Our target is a DUF3168 domain-containing protein from Actinomycetes.

Here is its sequence: MPVLAAWPPAARIVGAVVDDVGTVVGETGTDLLVLLQGGQRVIRVRRIGGTDDRVTDIARIDVRVYAVDLSNAEVGSESVRQCLLSGPVATAHGVLDRAETEVGPQEVPSPDPENYRVVSATYRVSVRRR

And here is the starting antibody Fv: VH: EVQLVESGAEVKKPGSSVKVSCKASGGTFRNYKISWVRQAPGQGLEWMGRINIRVRIARYAQKFQGRVTITADESTSTAYMELSSLRSEDTAVYYCARTEFIDFTYVLDYWGQGTTVTVSS VL: QSALTQPASVSGSLGQSVTISCTGTSSDVGYYAGVSWYQQHPGKAPNLMIYDTNRASGVSNRFSGSKSGNTASLTISGLQAEDEADYYCSSYGNPDNTVFGGGTKLTVL

Predicted complex (target, then binder):
């Protein structure tokens, strides 16, 4: 009996939905300060858990917005939130069927607080098999 | 199948503007991202900018910031690129391409046929 | 600005294999992001061949992509006359989030 096909990768879907709010990365590297120049934002999208009901993958997604100043990070995080909540979105990785805010945008500790600030939010994201 | 059809060739004088259109078919235009890429005679490909139609956000290459405007009209399934203050070095073929964000990079999967813009006095 | 470096030209004989390299800087491009490859015949629009290590729809399995560190490679096996074209790599860049390499002219001998 063949195994069921994997769900589309929820973190990649979220990244594709929010890619115009800032530079989307899978992880932050040594080039972070370069990416933040000129008032740019960096967005890290990472799956941190989830569940399923056998039909729908219900992913818990951490989205962190990095910016030189807090106001810009807060604006970016709210823009991410509105992009995700604005209904179903088809992407090359699959369809974002639905998103809910689990933890709204909040500042979290920065590894380098003299140079940038970090705002995090957590979403529950629903994705179906293709 | 996704298809992109661009407007016809243009001859322009220095200092003027050009607006190239890119009509899309074969999918849901609202979900598209459209990039504009140009190629001067004998030269490589140069990315100019992109629009995300769903959210109506355009991004521009630093070189063209202030001179290029990228827009879209959902009612006609058409994207536009307008380049102002034309110079002879803007003579090029201008392509539109559907763009997807895949594996942390932008991928241009369907291309228009190209629009030749010639800038001469 | 971020840059992708390609050899200006490569050549190979019919039936042989050729590899085209695409190298980004270690801090910007090609190292953390996927690389896509485009084929362009004279007078034609570019055509997507490879994105990361996947072939685009309808692309022959003679074309394959790989990546090691900040260098991506396009390999074309079983060279045919119609493979003679210009090849461009592309990836994420800074500050422009799409960057093309300078292009490589492939000559089939």
């Amino acid at each position: 009996m063949p195994v069921l096909a994997a769900w589309p990768p929820a973190a990649r879907i979220v990244g594709a939905v929010v890619d115009d709010v800032g530079t989307v990365v899978g992880e932050t590297g040594t080039d972070l300060l370069v990416l933040l120049q000129g008032g740019q934002r960096v967005i890290r999208v990472r799956r941190i858990g989830g569940t399923d009901d056998r039909v729908t993958d219900i992913a818990r997604i951490d989205v962190r917005v990095y910016a030189v100043d807090l106001s810009n990070a807060e604006v970016g995080s709210e823009s991410v939130r509105q992009c995700l909540l604005s209904g179903p979105v088809a992407t090359a990785h699959g369809v974002l069927d639905r998103a809910e805010t689990e933890v709204g945008p909040q500042e979290v500790p920065s590894p380098d607080p003299e140079n940038y600030r970090v705002v995090s939010a957590t979403y529950r994201v629903s994705v179906r098999r293709r | 199948e996704v298809q992109l059809v661009e407007s016809g060739a243009e001859v322009k004088k220095p200092g003027s503007s050009v607006k190239v259109s890119c009509k899309a078919s074969g999918g849901t235009f609202r979900n598209y991202k459209i990039s504009w890429v140009r190629q001067a005679p004998g030269q490589g490909l140069e990315w100019m900018g992109r629009i995300n139609i769903r959210v109506r956000i355009a991004r521009y290459a630093q070189k063209f910031q202030g001179r290029v405007t990228i827009t879209a009209d959902e009612s006609t399934s058409t994207a536009y690129m307008e380049l102002s203050s034309l110079r002879s070095e803007d003579t090029a073929v201008y392509y539109c391409a559907r763009t997807e964000f895949i594996d942390f990079t932008y991928v241009l999967d369907y291309w228009g046929q190209g629009t030749t813009v010639t800038v001469s006095s | 600005q971020s840059a992708l470096t390609q050899p200006a030209s490569v050549s190979g004989s019919l039936g042989q294999s050729v590899t085209i390299s695409c190298t980004g800087t270690s801090s910007d491009v090609g190292y953390y992001a996927g690389v896509s490859w485009y084929q362009q015949h004279p007078g034609k629009a570019p055509n997507l061949m490879i994105y990361d290590t996947n072939r685009a729809s309808g692309v022959s399995n003679r074309f394959s992509g790989s990546k090691s560190g900040n260098t991506a490679s396009l390999t074309i096996s079983g060279l045919q006359a119609e493979d003679e074209a210009d090849y461009y790599c592309s990836s994420y860049g800074n500050p422009d989030n799409t960057v093309f390499g300078g292009g490589t002219k492939l000559t089939v001998l």

Every structure and binding effect that follows comes from computation rather than measurement.

We begin with heavy-chain F101N, in CDR-H3, numbering each chain sequentially. The predicted effect is negative. In the starting design, our first baseline, the phenylalanine ring lies against target G15, A16, D19 and V24. The mutant cannot be placed on the target reliably, so its contacts are unknown, but a small polar amide is probably a poor substitute for that broad ring. We keep F101.

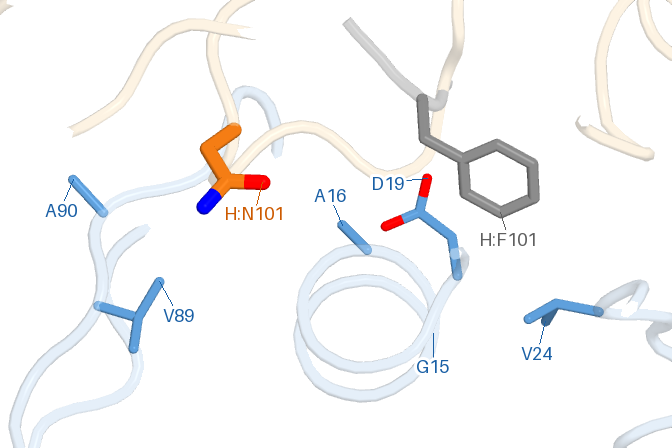
Heavy-chain F101N laid onto the baseline pose, with the old side chain in gray, the new one in orange, and target G15, A16, D19, V24, V89 and A90 in blue. In every panel, a dashed line is a polar contact in that particular model; some don't hold up in repeat predictions, and the text doesn't count them.

Next door, heavy-chain E100D is computed to be unfavorable. The glutamate rests against target A92, and aspartate offers the same charge on a side chain one carbon shorter. Reach may therefore matter, although this mutant also lacks a dependable pose in which to check. The baseline stands.

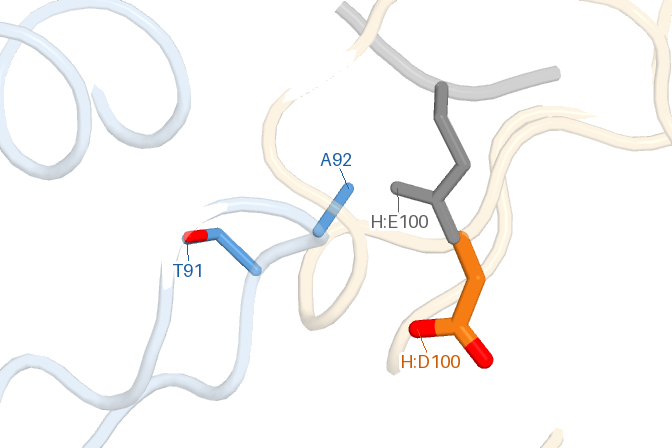
Heavy-chain E100D laid onto the baseline pose, beside target T91 and A92.

Now take light-chain Y31F, in CDR-L1. Predicted binding is much stronger. The mutation removes only a hydroxyl, and neither ring holds a steady contact with the target in this comparison. Nearby, light-chain V29 gains a contact with target L35, so perhaps the loop settles differently, but the contacts do not explain so large a gain. This mutant becomes the baseline.

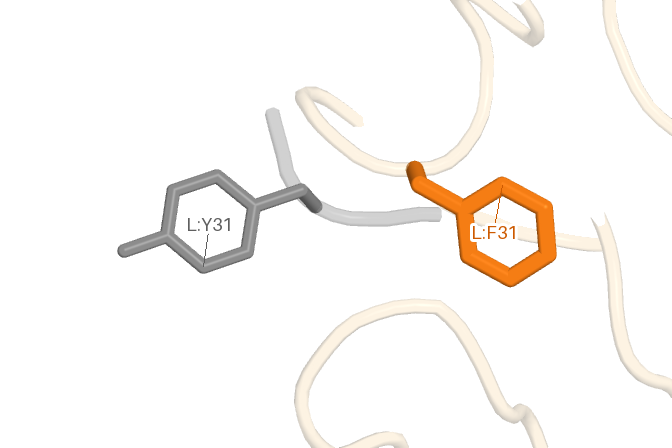
Light-chain Y31F, with no target residue close enough to be drawn.

The next mutant combines heavy-chain N31D, in CDR-H1, with light-chain Y92R, in CDR-L3, and the modelled interface improves greatly. Where the asparagine only grazes target V89 and A90, the aspartate sits against V89 and hydrogen-bonds to the backbone of A90. On the light chain, the tyrosine's packing and hydrogen bond with target T23 give way to an arginine hydrogen bond with the backbone of target V24. Both new residues thus engage the target's main chain, but they arrive together, so we cannot divide the credit. We carry both forward.

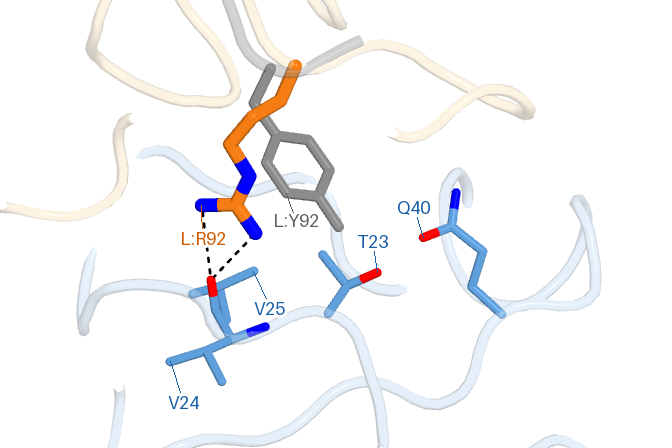
Light-chain Y92R with target T23, V24, V25 and Q40.

Further along CDR-L3, light-chain P95N has a positive predicted effect. Proline and asparagine both merely brush target Q40, and the differences appear in their neighbors. Light-chain N94 trades its hydrogen bond to Q40 for one made through the backbone, while light-chain D96 comes close to target D19 and D20, which share its negative charge. Releasing proline's constraint may let the loop fit well enough to outweigh that repulsion. N95 joins the baseline.

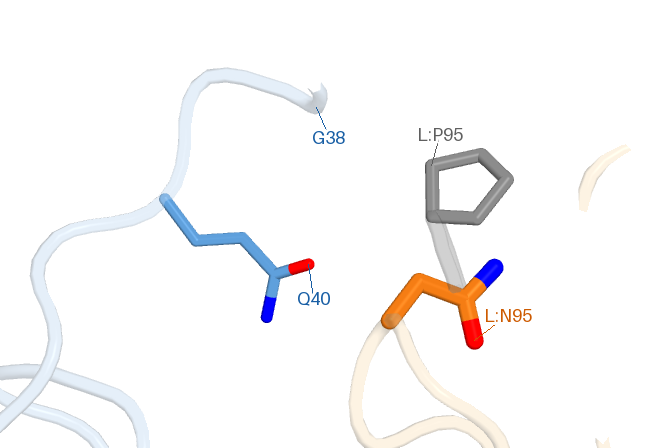
Light-chain P95N with target G38 and Q40.

Back in CDR-H3, heavy-chain I102Y makes predicted binding much weaker. The baseline's isoleucine fits against target A92 and H93, whereas the mutant yields no trustworthy pose. A plausible reading is that a long aromatic ring with a polar tip does not fit where a compact aliphatic group does. We keep the isoleucine.

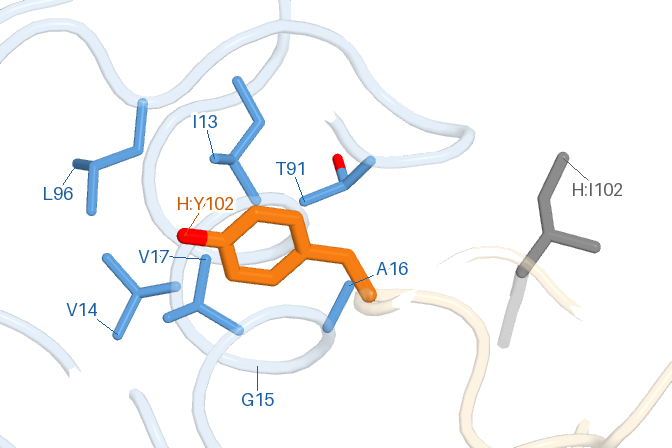
Heavy-chain I102Y laid onto the baseline pose, with target I13 through V17, T91 and L96.

With heavy-chain Y106E, in the same loop, the modelled interface deteriorates sharply. The tyrosine both leans on target D19 and hydrogen-bonds to it, while glutamate finds no lasting contact. Heavy-chain E100 also loses target A92, and heavy-chain F101 loses G15 and A16. New contacts, including a salt bridge from light-chain R92 to D19, do not compensate. Replacing an aspartate's hydrogen-bond donor with another acid is the likely problem, and Y106 stays.

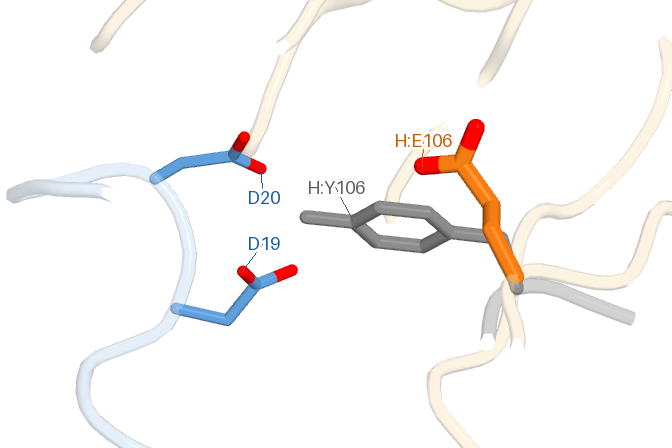
Heavy-chain Y106E with target D19 and D20.

We revisit an earlier CDR-H3 position with heavy-chain F101V, which is computed to be highly unfavorable. In place of the ring's packing across target G15, A16, D19 and V24, valine makes only glancing contact with D19, A92 and H93. Together with the asparagine mutant, this suggests that the site needs a large, flat side chain, and that being hydrophobic is not enough. The baseline is unchanged.

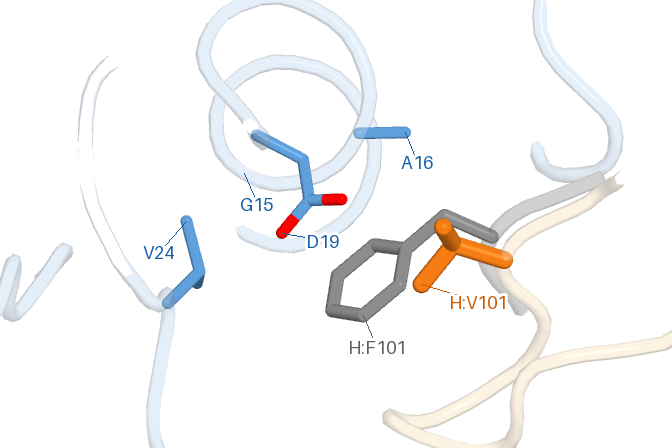
Heavy-chain F101V with target G15, A16, D19 and V24.

In CDR-H1, heavy-chain D31H leaves predicted binding about the same. Histidine keeps both the packing against target V89 and the hydrogen bond to the backbone of A90, and heavy-chain R54 adds a contact with target V17. The negative charge seems dispensable as long as those interactions survive. With no clear gain, we stay with aspartate.

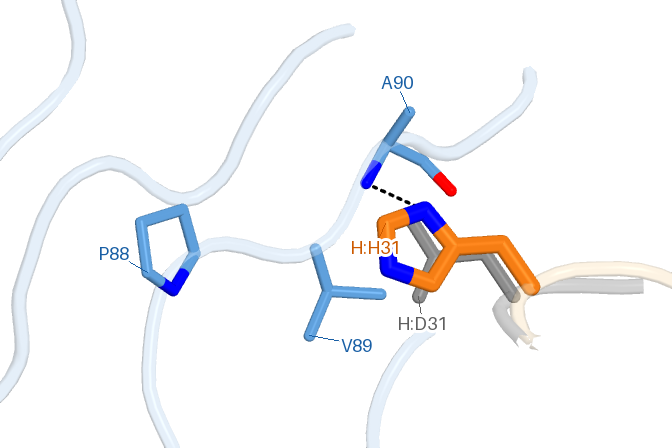
Heavy-chain D31H with target P88, V89 and A90.

What about light-chain R92V, in CDR-L3? The predicted effect is strongly negative. Arginine reaches the backbone of target V24, but valine, short and without a side-chain donor, makes no stable contact. The losses spread: heavy-chain K33 and N52 each give up an interaction with target D19, and light-chain N94 loses its backbone hydrogen bond to target Q40. Arginine may help seat the wider interface, and we retain it.

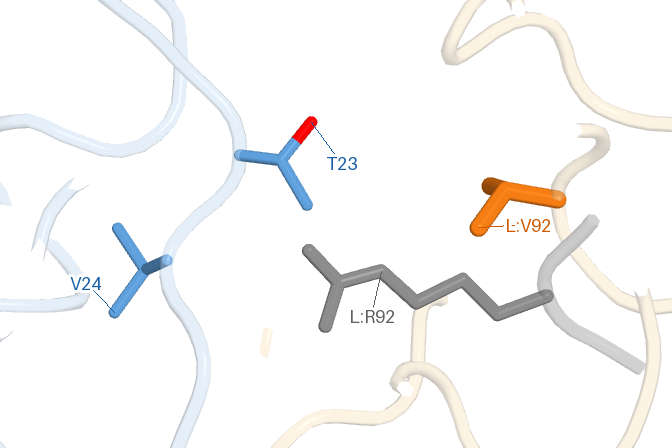
Light-chain R92V with target T23 and V24.

Heavy-chain D103Y, in CDR-H3, is computed to be roughly neutral. The aspartate forms a salt bridge with target R12 and a backbone hydrogen bond with H93. Tyrosine preserves the backbone bond and lies against both residues, while heavy-chain F104 loses its own contact with R12. New packing apparently offsets what is lost, and the baseline keeps D103.

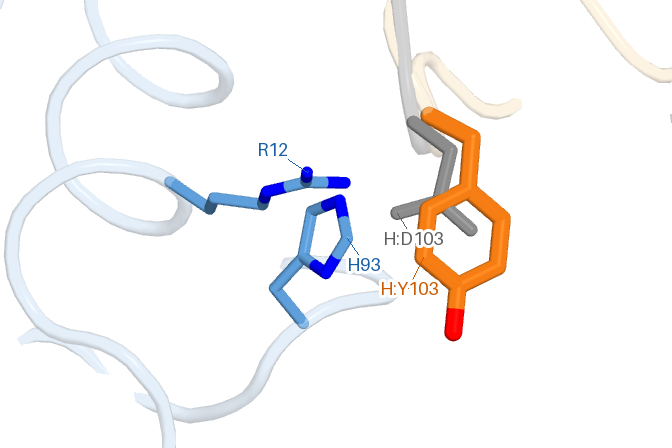
Heavy-chain D103Y with target R12 and H93.

Moving to CDR-H2, we find the modelled interface about as good with heavy-chain R54N as without it. Asparagine still touches target V89, but lacks arginine's hydrogen bonds to the backbones of V17 and C83, and heavy-chain N52 loses its bond to target D20. In exchange, heavy-chain D31, K33 and V55 gain contacts with target A90, A16 and V21, respectively. These shifts seem to cancel, so R54 remains.

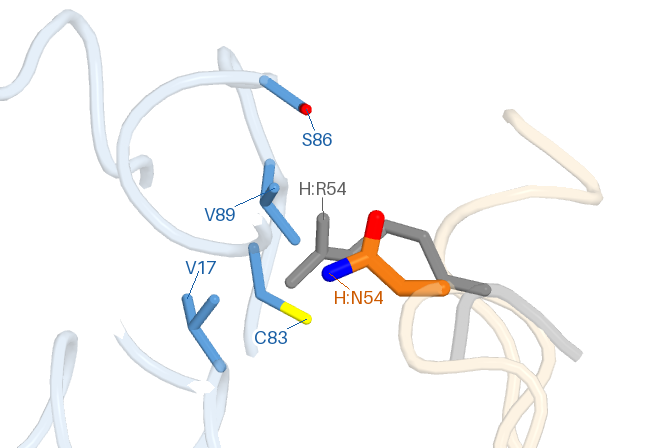
Heavy-chain R54N with target V17, C83, S86 and V89.

Now we pair heavy-chain R50N, in CDR-H2, with light-chain D96G, in CDR-L3. Predicted binding is far weaker. The arginine's salt bridge to target D20 disappears, and asparagine holds no contact in its place. Glycine removes an acid from beside target D19 and D20, but also gives up the packing and hydrogen bond with T23, and only skims Q40. Heavy-chain K33 picks up a salt bridge to D20, yet it and heavy-chain N52 and Y106 all lose interactions with D19. Either mutation could be responsible, or both, and neither is kept.

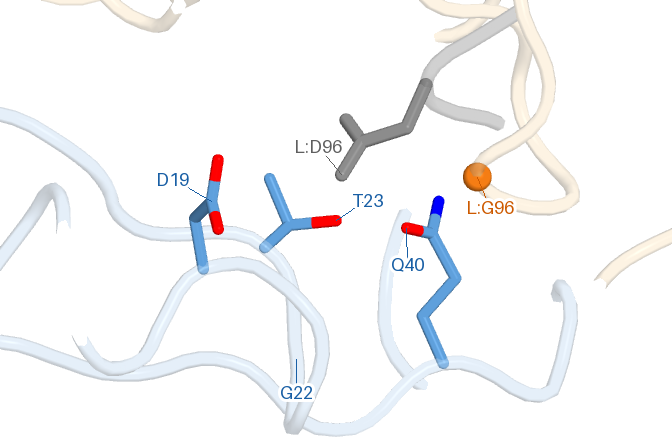
Light-chain D96G with target D19, G22, T23 and Q40.

For heavy-chain D103Q, in CDR-H3, the predicted effect is negligible. Glutamine replaces the salt bridge to target R12 with a hydrogen bond and maintains the backbone bond to H93. Added contacts elsewhere, with target A90, A92 and T30, bring no net benefit. Since aspartate, tyrosine and glutamine fare alike, the charge pairing appears optional. The baseline holds.

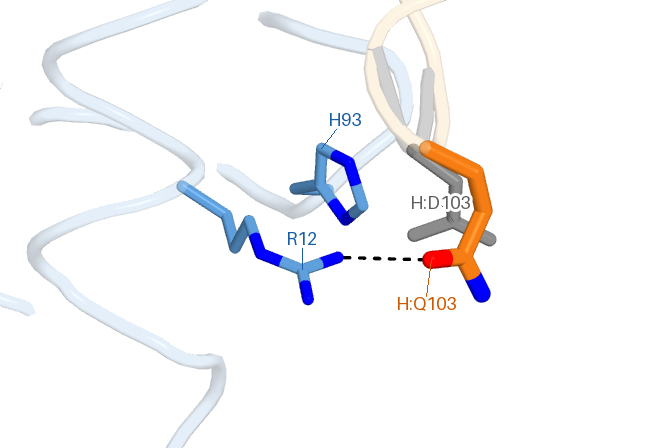
Heavy-chain D103Q with target R12 and H93.

Light-chain R92P, in CDR-L3, makes the modelled interface deteriorate severely. Like valine, proline loses the hydrogen bond to the backbone of target V24 and has no steady contact of its own. Light-chain N94 and D96 also lose hydrogen bonds to target Q40 and T23, and gains by heavy-chain N52 and R59 do not make up for them. Proline may strain the loop, but the explanation it shares with valine is the missing long donor. We keep arginine.

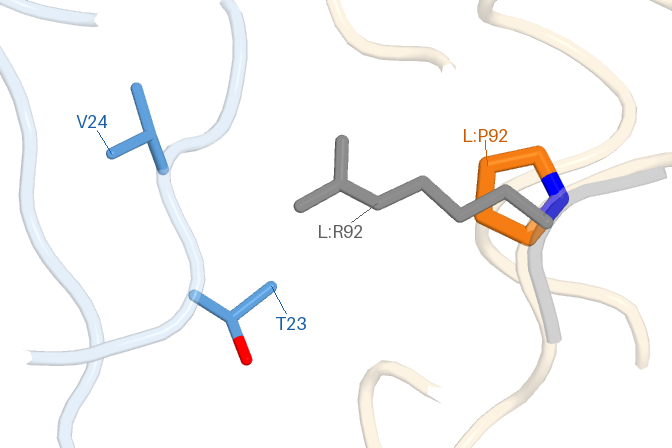
Light-chain R92P with target T23 and V24.

The best design overall is therefore the baseline carrying heavy-chain N31D with light-chain Y31F, Y92R and P95N. Its predicted binding is much stronger than that of the start, and its interface is modelled with confidence.

Here is its sequence: VH: EVQLVESGAEVKKPGSSVKVSCKASGGTFRDYKISWVRQAPGQGLEWMGRINIRVRIARYAQKFQGRVTITADESTSTAYMELSSLRSEDTAVYYCARTEFIDFTYVLDYWGQGTTVTVSS VL: QSALTQPASVSGSLGQSVTISCTGTSSDVGFYAGVSWYQQHPGKAPNLMIYDTNRASGVSNRFSGSKSGNTASLTISGLQAEDEADYYCSSRGNNDNTVFGGGTKLTVL

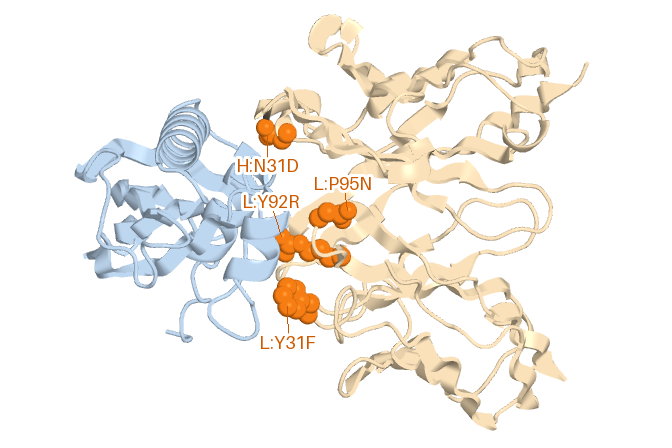
The whole final complex, with the target in pale blue, the binder in pale orange, and the side chains that differ from the start as orange spheres.

So what does this target want from a binder? Around its acidic D19 and D20, the predictions favor positive charges and hydrogen-bond donors, supplied by heavy-chain K33, R50, N52, R59 and Y106, although only Y106 is tested alone. In CDR-H3 they favor a broad ring at heavy-chain 101 against target G15, A16, D19 and V24, isoleucine at 102 against A92 and H93, and glutamate over aspartate at 100. Heavy-chain F104 adds aromatic packing at target R12 and V24 through G26, but is never varied.

On the light chain, the predictions favor a long donor such as arginine at 92, reaching the backbone of target V24, and asparagine over proline at 95. They also favor phenylalanine over tyrosine at light-chain 31, where the ring lies against target D31 and L35 in the final model. Heavy-chain 31, 54 and 103 are more forgiving, at least toward replacements that stay in touch with target V89 or with R12 and H93.

What the predictions tell us to avoid is a small side chain at heavy-chain 101, a bulky tyrosine at 102, an acid at 106 facing target D19, and a short nonpolar residue at light-chain 92. They also argue against giving up heavy-chain R50 and light-chain D96 together, even though doing so removes an apparent charge repulsion.